User: What surface does this minibinder cover on its target, an acyl-CoA thioesterase?

Target: MNTFTKNIVVTQNNLDQLNHVNNVQYVQWVQDIAEQHWYKETTEAIRSTYFWVMINHYIEYKKEAKLGETIIVTTYVKETKGVKSTRIVEFSNLEDTLLAKSTTQWCFIDAKSKRPIRIPKDIAQIFS

Starting binder: MSKEQVKLFDEYLDVMENEASAEVMKKLYDKVKADYEEFKKENPGKDFPQPVLLYEIMLDGLLEDIEELEQ

The predicted pose of the binder on its target:
């Protein structure tokens, strides 16, 4: 299974009024890591031909994160079916405690027609 | 990404996959347009790129197919 991992150090700009990482910040990080994983595994030709639209987002917040903490962000595609892909993003601390878990559904779009299209097998295999 | 938008997008994908009639597409177009108008009314002056993009994909795609079927 193709996984992509990065570390984030929590800064002041990431915090809410309770000095915990803002829930909206997690949503932004989910979008960022999905895009980074896509860019890492694909060519410019592929990215000019196709794009993804997020159609559904479910996120569970399990434990707060605070200023200066390191968050390990791990992502992978759980399932690819027809025009849709299901992506998991997990946020953990250095002690391997789950902080948040995101499940997103994405629709695969042809950039020229702007229409949903079946995910090509070679693209699905990249993330399998 | 309201629960209603997710349901409408699933209907859109089903209509496109099954090559539905122009009449079915017109009914779905009206449903999507009404929901988009309600979304804009509830979120005046706010910029939500993802929900807006989904509405536009559905409306533009349905309109193109309706026009093609009626030529």
């Amino acid at each position: 299974m193709n996984t992509f991992t990065k570390n984030i150090v929590v800064t002041q700009n990431n915090l809410d009024q309770l000095n915990h990482v803002n829930n909206v910040q997690y949503v932004q990080w989910v979008q960022d890591i999905a895009e980074q994983h896509w860019y890492k595994e694909t060519t410019e030709a592929i990215r000019s031909t196709y794009f993804w639209v997020m159609i559904n987002h479910y996120i569970e917040y399990k434990k707060e994160a605070k200023l200066g903490e390191t968050i390990i962000v791990t992502t992978y595609v759980k399932e690819t079916k027809g025009v849709k892909s299901t992506r998991i993003v997990e946020f953990s601390n250095l002690e391997d405690t789950l902080l948040a878990k995101s499940t997103t559904q994405w629709c695969f779009i042809d950039a020229k027609s702007k229409r949903p299209i079946r995910i090509p097998k070679d693209i699905a295999q990249i993330f399998s | 990404m309201s629960k209603e938008q997710v349901k409408l997008f699933d209907e859109y994908l089903d209509v496109m996959e099954n090559e539905a009639s122009a009449e079915v597409m017109k009914k779905l177009y009206d449903k999507v347009k009404a929901d988009y108008e309600e979304f804009k009314k509830e979120n005046p002056g706010k910029d939500f790129p993802q929900p807006v993009l989904l509405y536009e994909i559905m409306l533009d795609g349905l309109l193109e197919d309706i026009e093609e079927l009626e030529q």

Reply: It covers a strand surface that includes the target's V53, I55, C107 and I109, along with loop residues V83, R115 and P116, mainly using its first and third helices. All structures and binding effects here are computed and would need testing in the laboratory.

User: The binder's Y12 rests on the target's P116, and its I57 on I109. What do Y12I and I57L do together?

Reply: They give a much poorer predicted binder, with no reliable placement on the target. Both sites stay hydrophobic, so shape may matter.

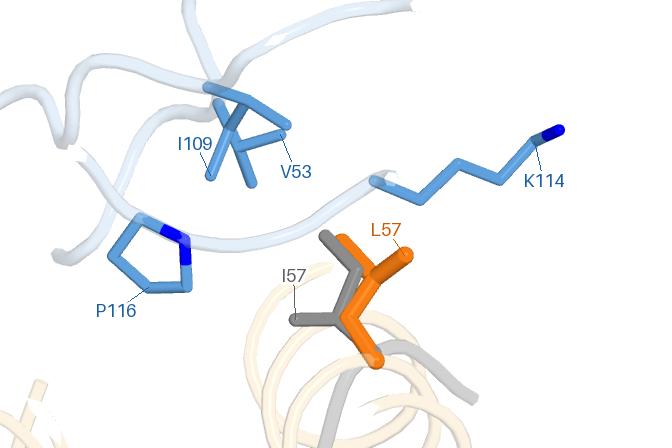
I57L near the target's V53, I109 and P116, with the old side chain gray, the new one orange and target residues blue. Only one of the repeated predictions is pictured each time, with dashes for its possible hydrogen bonds; the text goes by what most predictions agree on, which may be fewer bonds.

User: And Y12R with I57M, at those same contacts?

Reply: Again the design is a far poorer predicted binder and cannot be placed confidently. Two flexible side chains may fit less snugly than a ring and a branched residue.

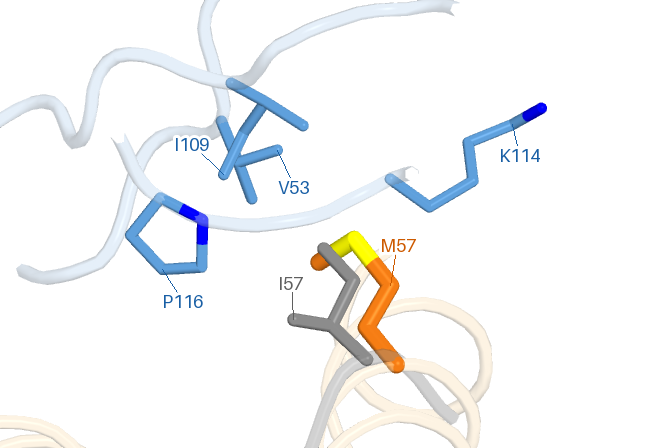
I57M beside the target's V53, I109 and P116.

User: The binder's D10 forms a salt bridge with the target's K84, and its L54 touches V53 and I55. What about D10V and L54A?

Reply: This is a much poorer predicted binder, without a dependable pose. Alanine may be too short to cover V53, though valine, which tends to disfavor helices, could contribute.

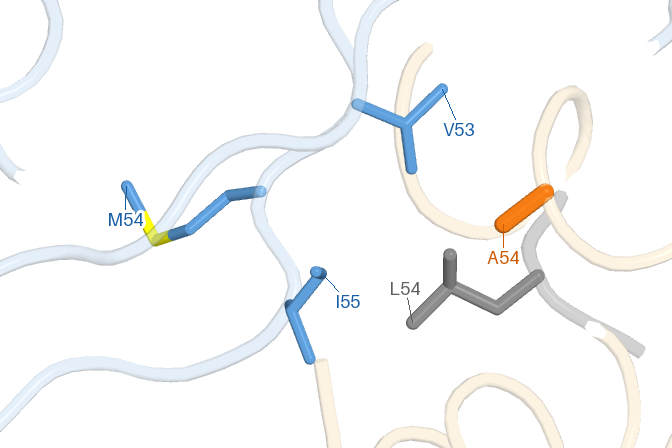
L54A with the target's V53, M54 and I55.

User: Suppose D10F replaces that salt bridge, and Q50N shortens the glutamine that hydrogen-bonds to the target's M54 backbone.

Reply: The pair makes a far poorer predicted binder, and its position is uncertain. Asparagine may fall short of the backbone, or phenylalanine may be too bulky.

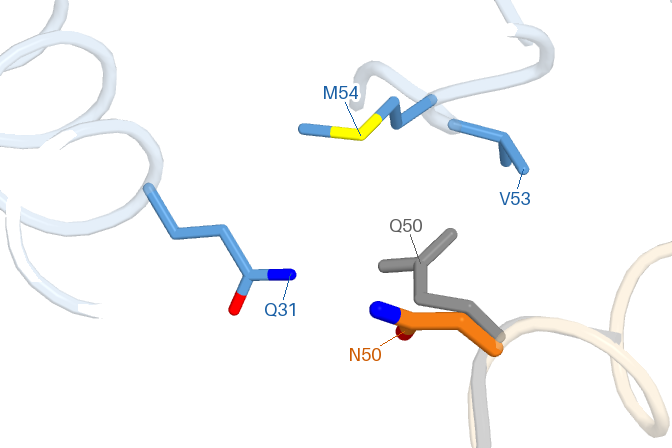
Q50N near the target's Q31, V53 and M54.

User: The binder's F9 lies against the target's I55 and C107. How does F9W fare with I57A, at the I109 contact?

Reply: It is a much poorer predicted binder, with no convincing pose. Tryptophan could crowd one site while alanine leaves a gap at the other.

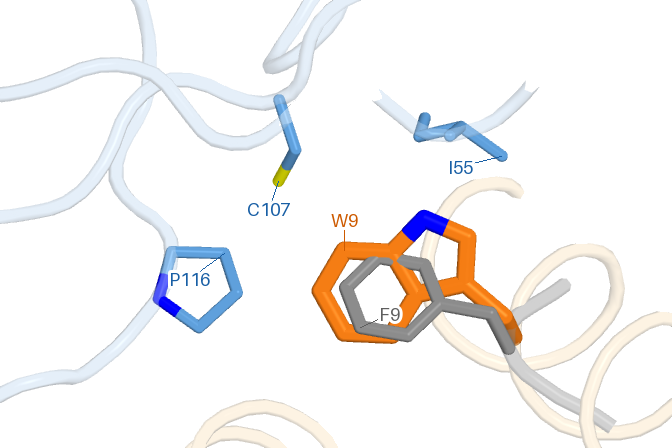
F9W among the target's I55, C107 and P116.

User: What about V6P, where the binder touches the target's N56, with L54F over V53 and I55?

Reply: A far poorer predicted binder results, with no settled placement. Proline lacks the backbone hydrogen that a helix uses for bonding, and the larger ring at 54 may not fit.

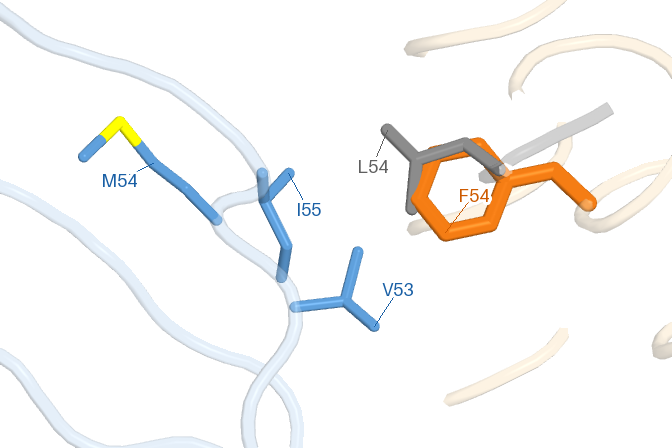
L54F beside the target's V53, M54 and I55.

User: The binder's E64 and D65 both form salt bridges with the target's R115. What happens with E64M and D65E?

Reply: That design is a much poorer predicted binder and has no trustworthy pose. Removing one charge and extending the other plausibly disrupts the pairing with arginine.

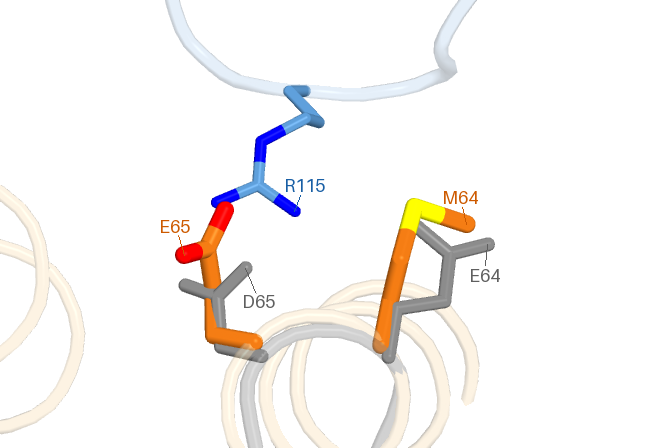
E64M and D65E with the target's R115.

User: The binder's L13 sits against the target's V83 and P116. How about L13Q, with E64P at the R115 salt bridge?

Reply: Together they make a far poorer predicted binder that cannot be positioned reliably. Glutamine brings a polar group to a greasy patch, while proline removes a charge and may bend the third helix.

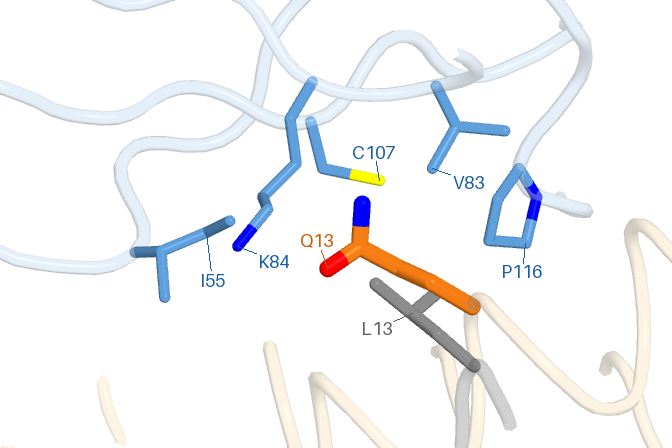
L13Q near the target's V83, K84, C107 and P116.

User: The binder's V6 touches the target's N56, and its M16 only grazes R115. What do V6S and M16L do?

Reply: They yield a much better predicted binder, which becomes the current lead. S6 hydrogen-bonds to the target's I55 backbone, and L16 rests on P116. The binder's L13 also gains contact with K84, while L54 loses I55. The new hydrogen bond and added packing may secure the first helix, but the mutations' separate contributions are unknown.

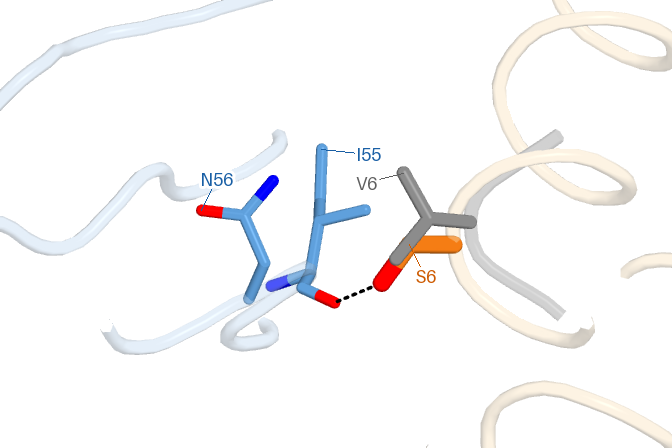
V6S beside the target's I55 and N56.

User: With those carried forward, what about D10L and I57V, at the contacts with the target's K84 and I109?

Reply: Against the current lead, this is a far poorer predicted binder. L10 meets the target's I55 and F9 gains V53, but V57 loses I109 and merely brushes K114. Valine may be too short to maintain that packing.

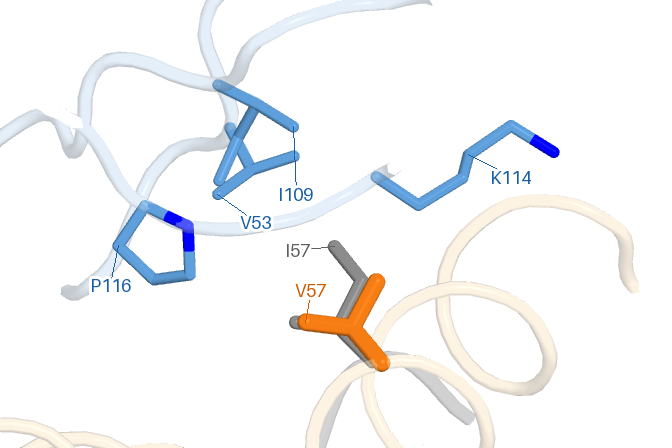
I57V near the target's I109, K114 and P116.

User: And D10E at the K84 salt bridge, with L54S where the binder touches the target's V53?

Reply: The outcome is a much poorer predicted binder. Neither new residue keeps a steady contact. Retaining the negative charge does not preserve the salt bridge, and serine probably leaves V53 less covered.

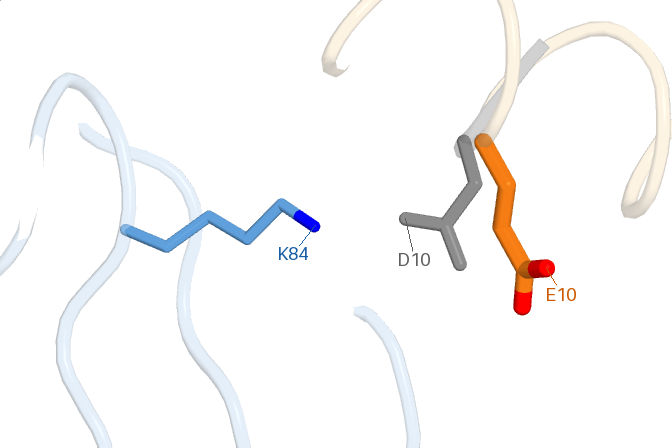
D10E with the target's K84.

User: What if D10L, at that salt bridge, comes with Y12F, on the target's P116?

Reply: This is a better predicted binder and takes over as the current lead. L10 packs against the target's I55, and F12 keeps the P116 contact without a hydroxyl. Hydrophobic packing apparently can replace the salt bridge. Since D10L appears here too, I57V is the likelier cause of the earlier drop, although Y12F also differs between those designs.

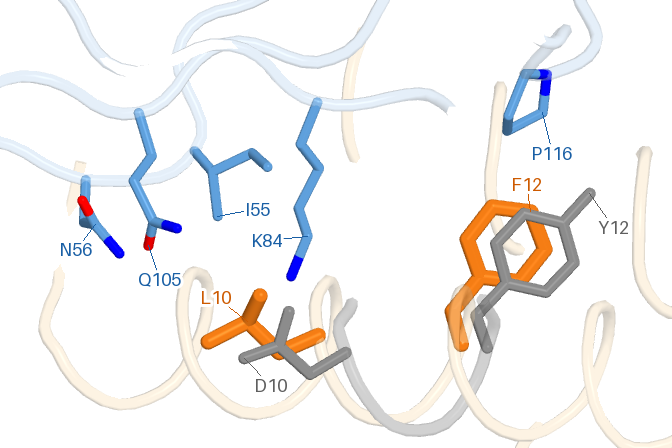
D10L and Y12F with the target's I55, K84 and P116.

User: Keeping those, the binder's L53 touches the target's F51 and V53, and L54 touches V53. What about L53F and L54H?

Reply: The design is a far poorer predicted binder, lacking a credible pose. Neighboring rings may crowd the strand, and histidine is rather polar for a valine partner.

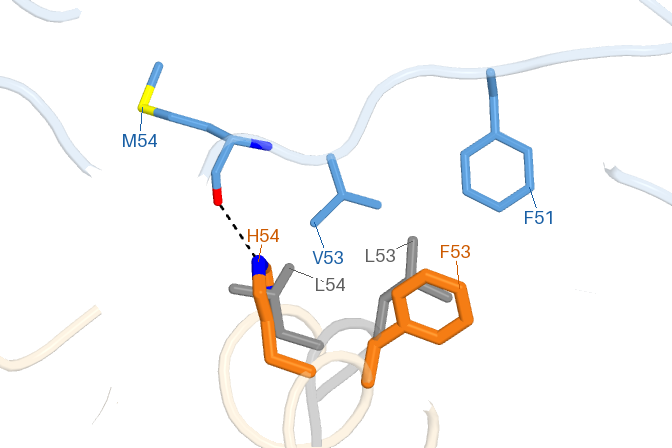
L53F and L54H near the target's F51, V53 and M54.

User: How about S6L, at the hydrogen bond to the target's I55, with D65E at the R115 salt bridge?

Reply: They produce a much poorer predicted binder with an unresolved placement. Leucine's side chain cannot make serine's hydrogen bond. D65E has now appeared in two poorer designs, so it may share the blame.

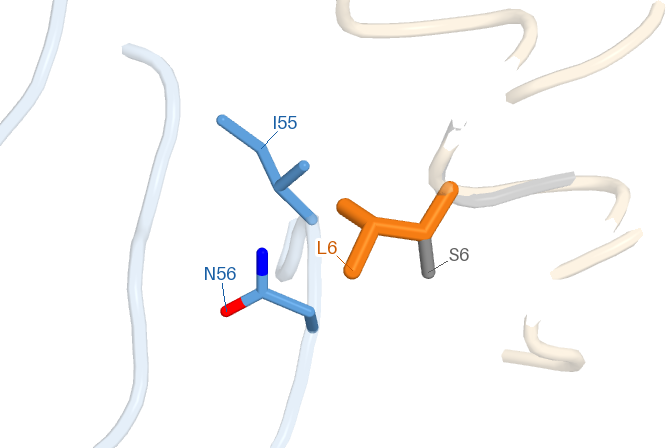
S6L beside the target's I55 and N56.

User: The binder's F9 touches the target's I55 and C107, and L13 touches V83, K84, C107 and P116. What do F9V and L13F do?

Reply: Here too the result is a far poorer predicted binder, with no firm pose. Moving the ring one helical turn along may leave a hollow at 9 and a clash at 13.

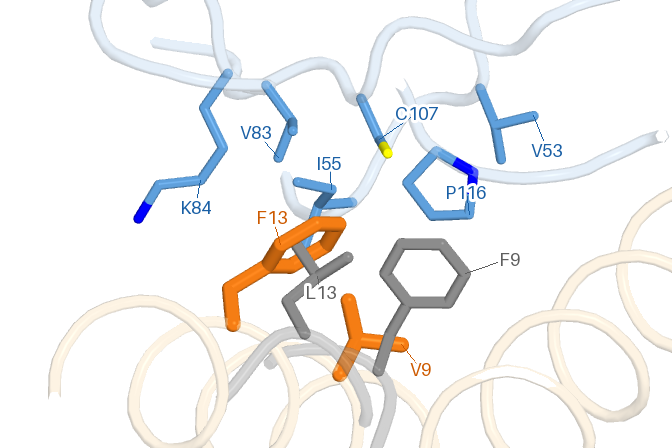
F9V and L13F with the target's I55, V83, C107 and P116.

User: The binder's N18 has no steady target contact, and L54 rests on the target's V53. What about N18K and L54M?

Reply: This pair gives a better predicted binder, now the current lead. K18 still has no steady contact, the binder's M54 keeps V53, and its G61 backbone gains a hydrogen bond to R115. Methionine may mold to the strand, or lysine may favor the helix, but the contacts do not settle which mutation helps.

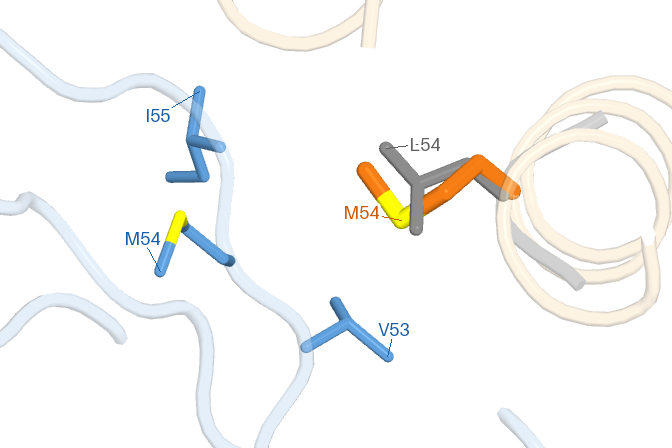
The binder's L54M beside the target's V53, M54 and I55.

User: On that design, what happens with M25Q, which has no steady target contact to lose, and G61T, at the backbone bond to R115?

Reply: It becomes a much poorer predicted binder and cannot be placed with confidence. Threonine may block the close approach that glycine allows, or glutamine may disturb the binder's own packing.

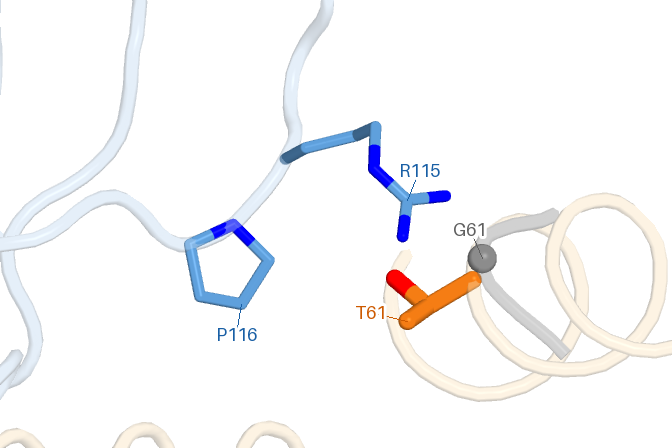
G61T near the target's R115 and P116.

User: And D14E with E19G, where neither binder residue steadily touches the target?

Reply: That is a comparable predicted binder, so the current lead stays. Neither new residue makes a steady contact. The G61 hydrogen bond to R115 disappears, which suggests that it is dispensable.

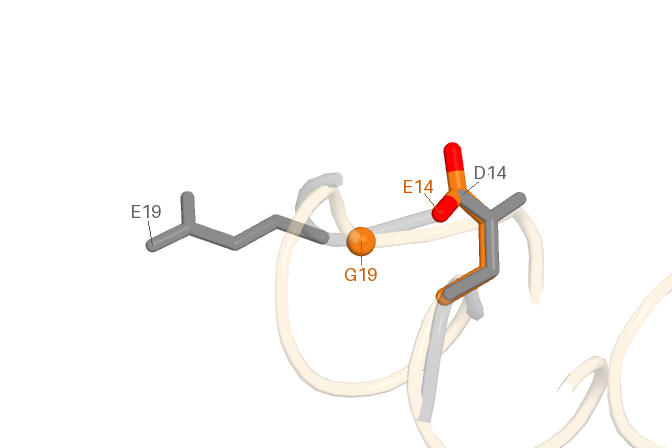
D14E and E19G, with no target residue close enough to draw.

User: Which design is best overall?

Reply: The one carrying V6S, D10L, Y12F, M16L, N18K and L54M. It is a far better predicted binder than the start, with a confidently modelled interface.

Final binder: MSKEQSKLFLEFLDVLEKEASAEVMKKLYDKVKADYEEFKKENPGKDFPQPVLMYEIMLDGLLEDIEELEQ

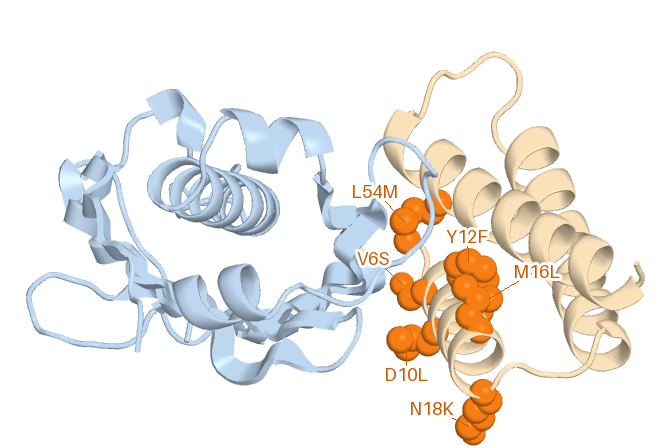
The final complex, with the target pale blue, the binder pale orange and side chains that differ from the start as orange spheres.

User: What does this target want from a binder?

Reply: The predictions favor closely fitted hydrophobic side chains with polar anchors, though the mutations always come in pairs, so individual preferences are inferences.

On the binder's first helix, they favor a small hydrogen-bonding serine at 6 for the target's I55 backbone, phenylalanine at 9 over V53, I55 and C107, and leucine at 10 against I55. The target's P116 is best covered by an aromatic ring at 12 and leucines at 13 and 16, with L13 also reaching V83, K84 and C107.

On the third helix, they favor leucine at 53 for the target's F51, methionine or leucine at 54 for V53, and isoleucine at 57 for I109. Glycine at 61 appears to leave room for R115, which pairs with the binder's acidic E64 and D65.

The predictions argue against helix prolines, resizing binder residues 9, 13 or 57, putting small, polar or aromatic side chains at 54, and disturbing the acids facing the target's R115.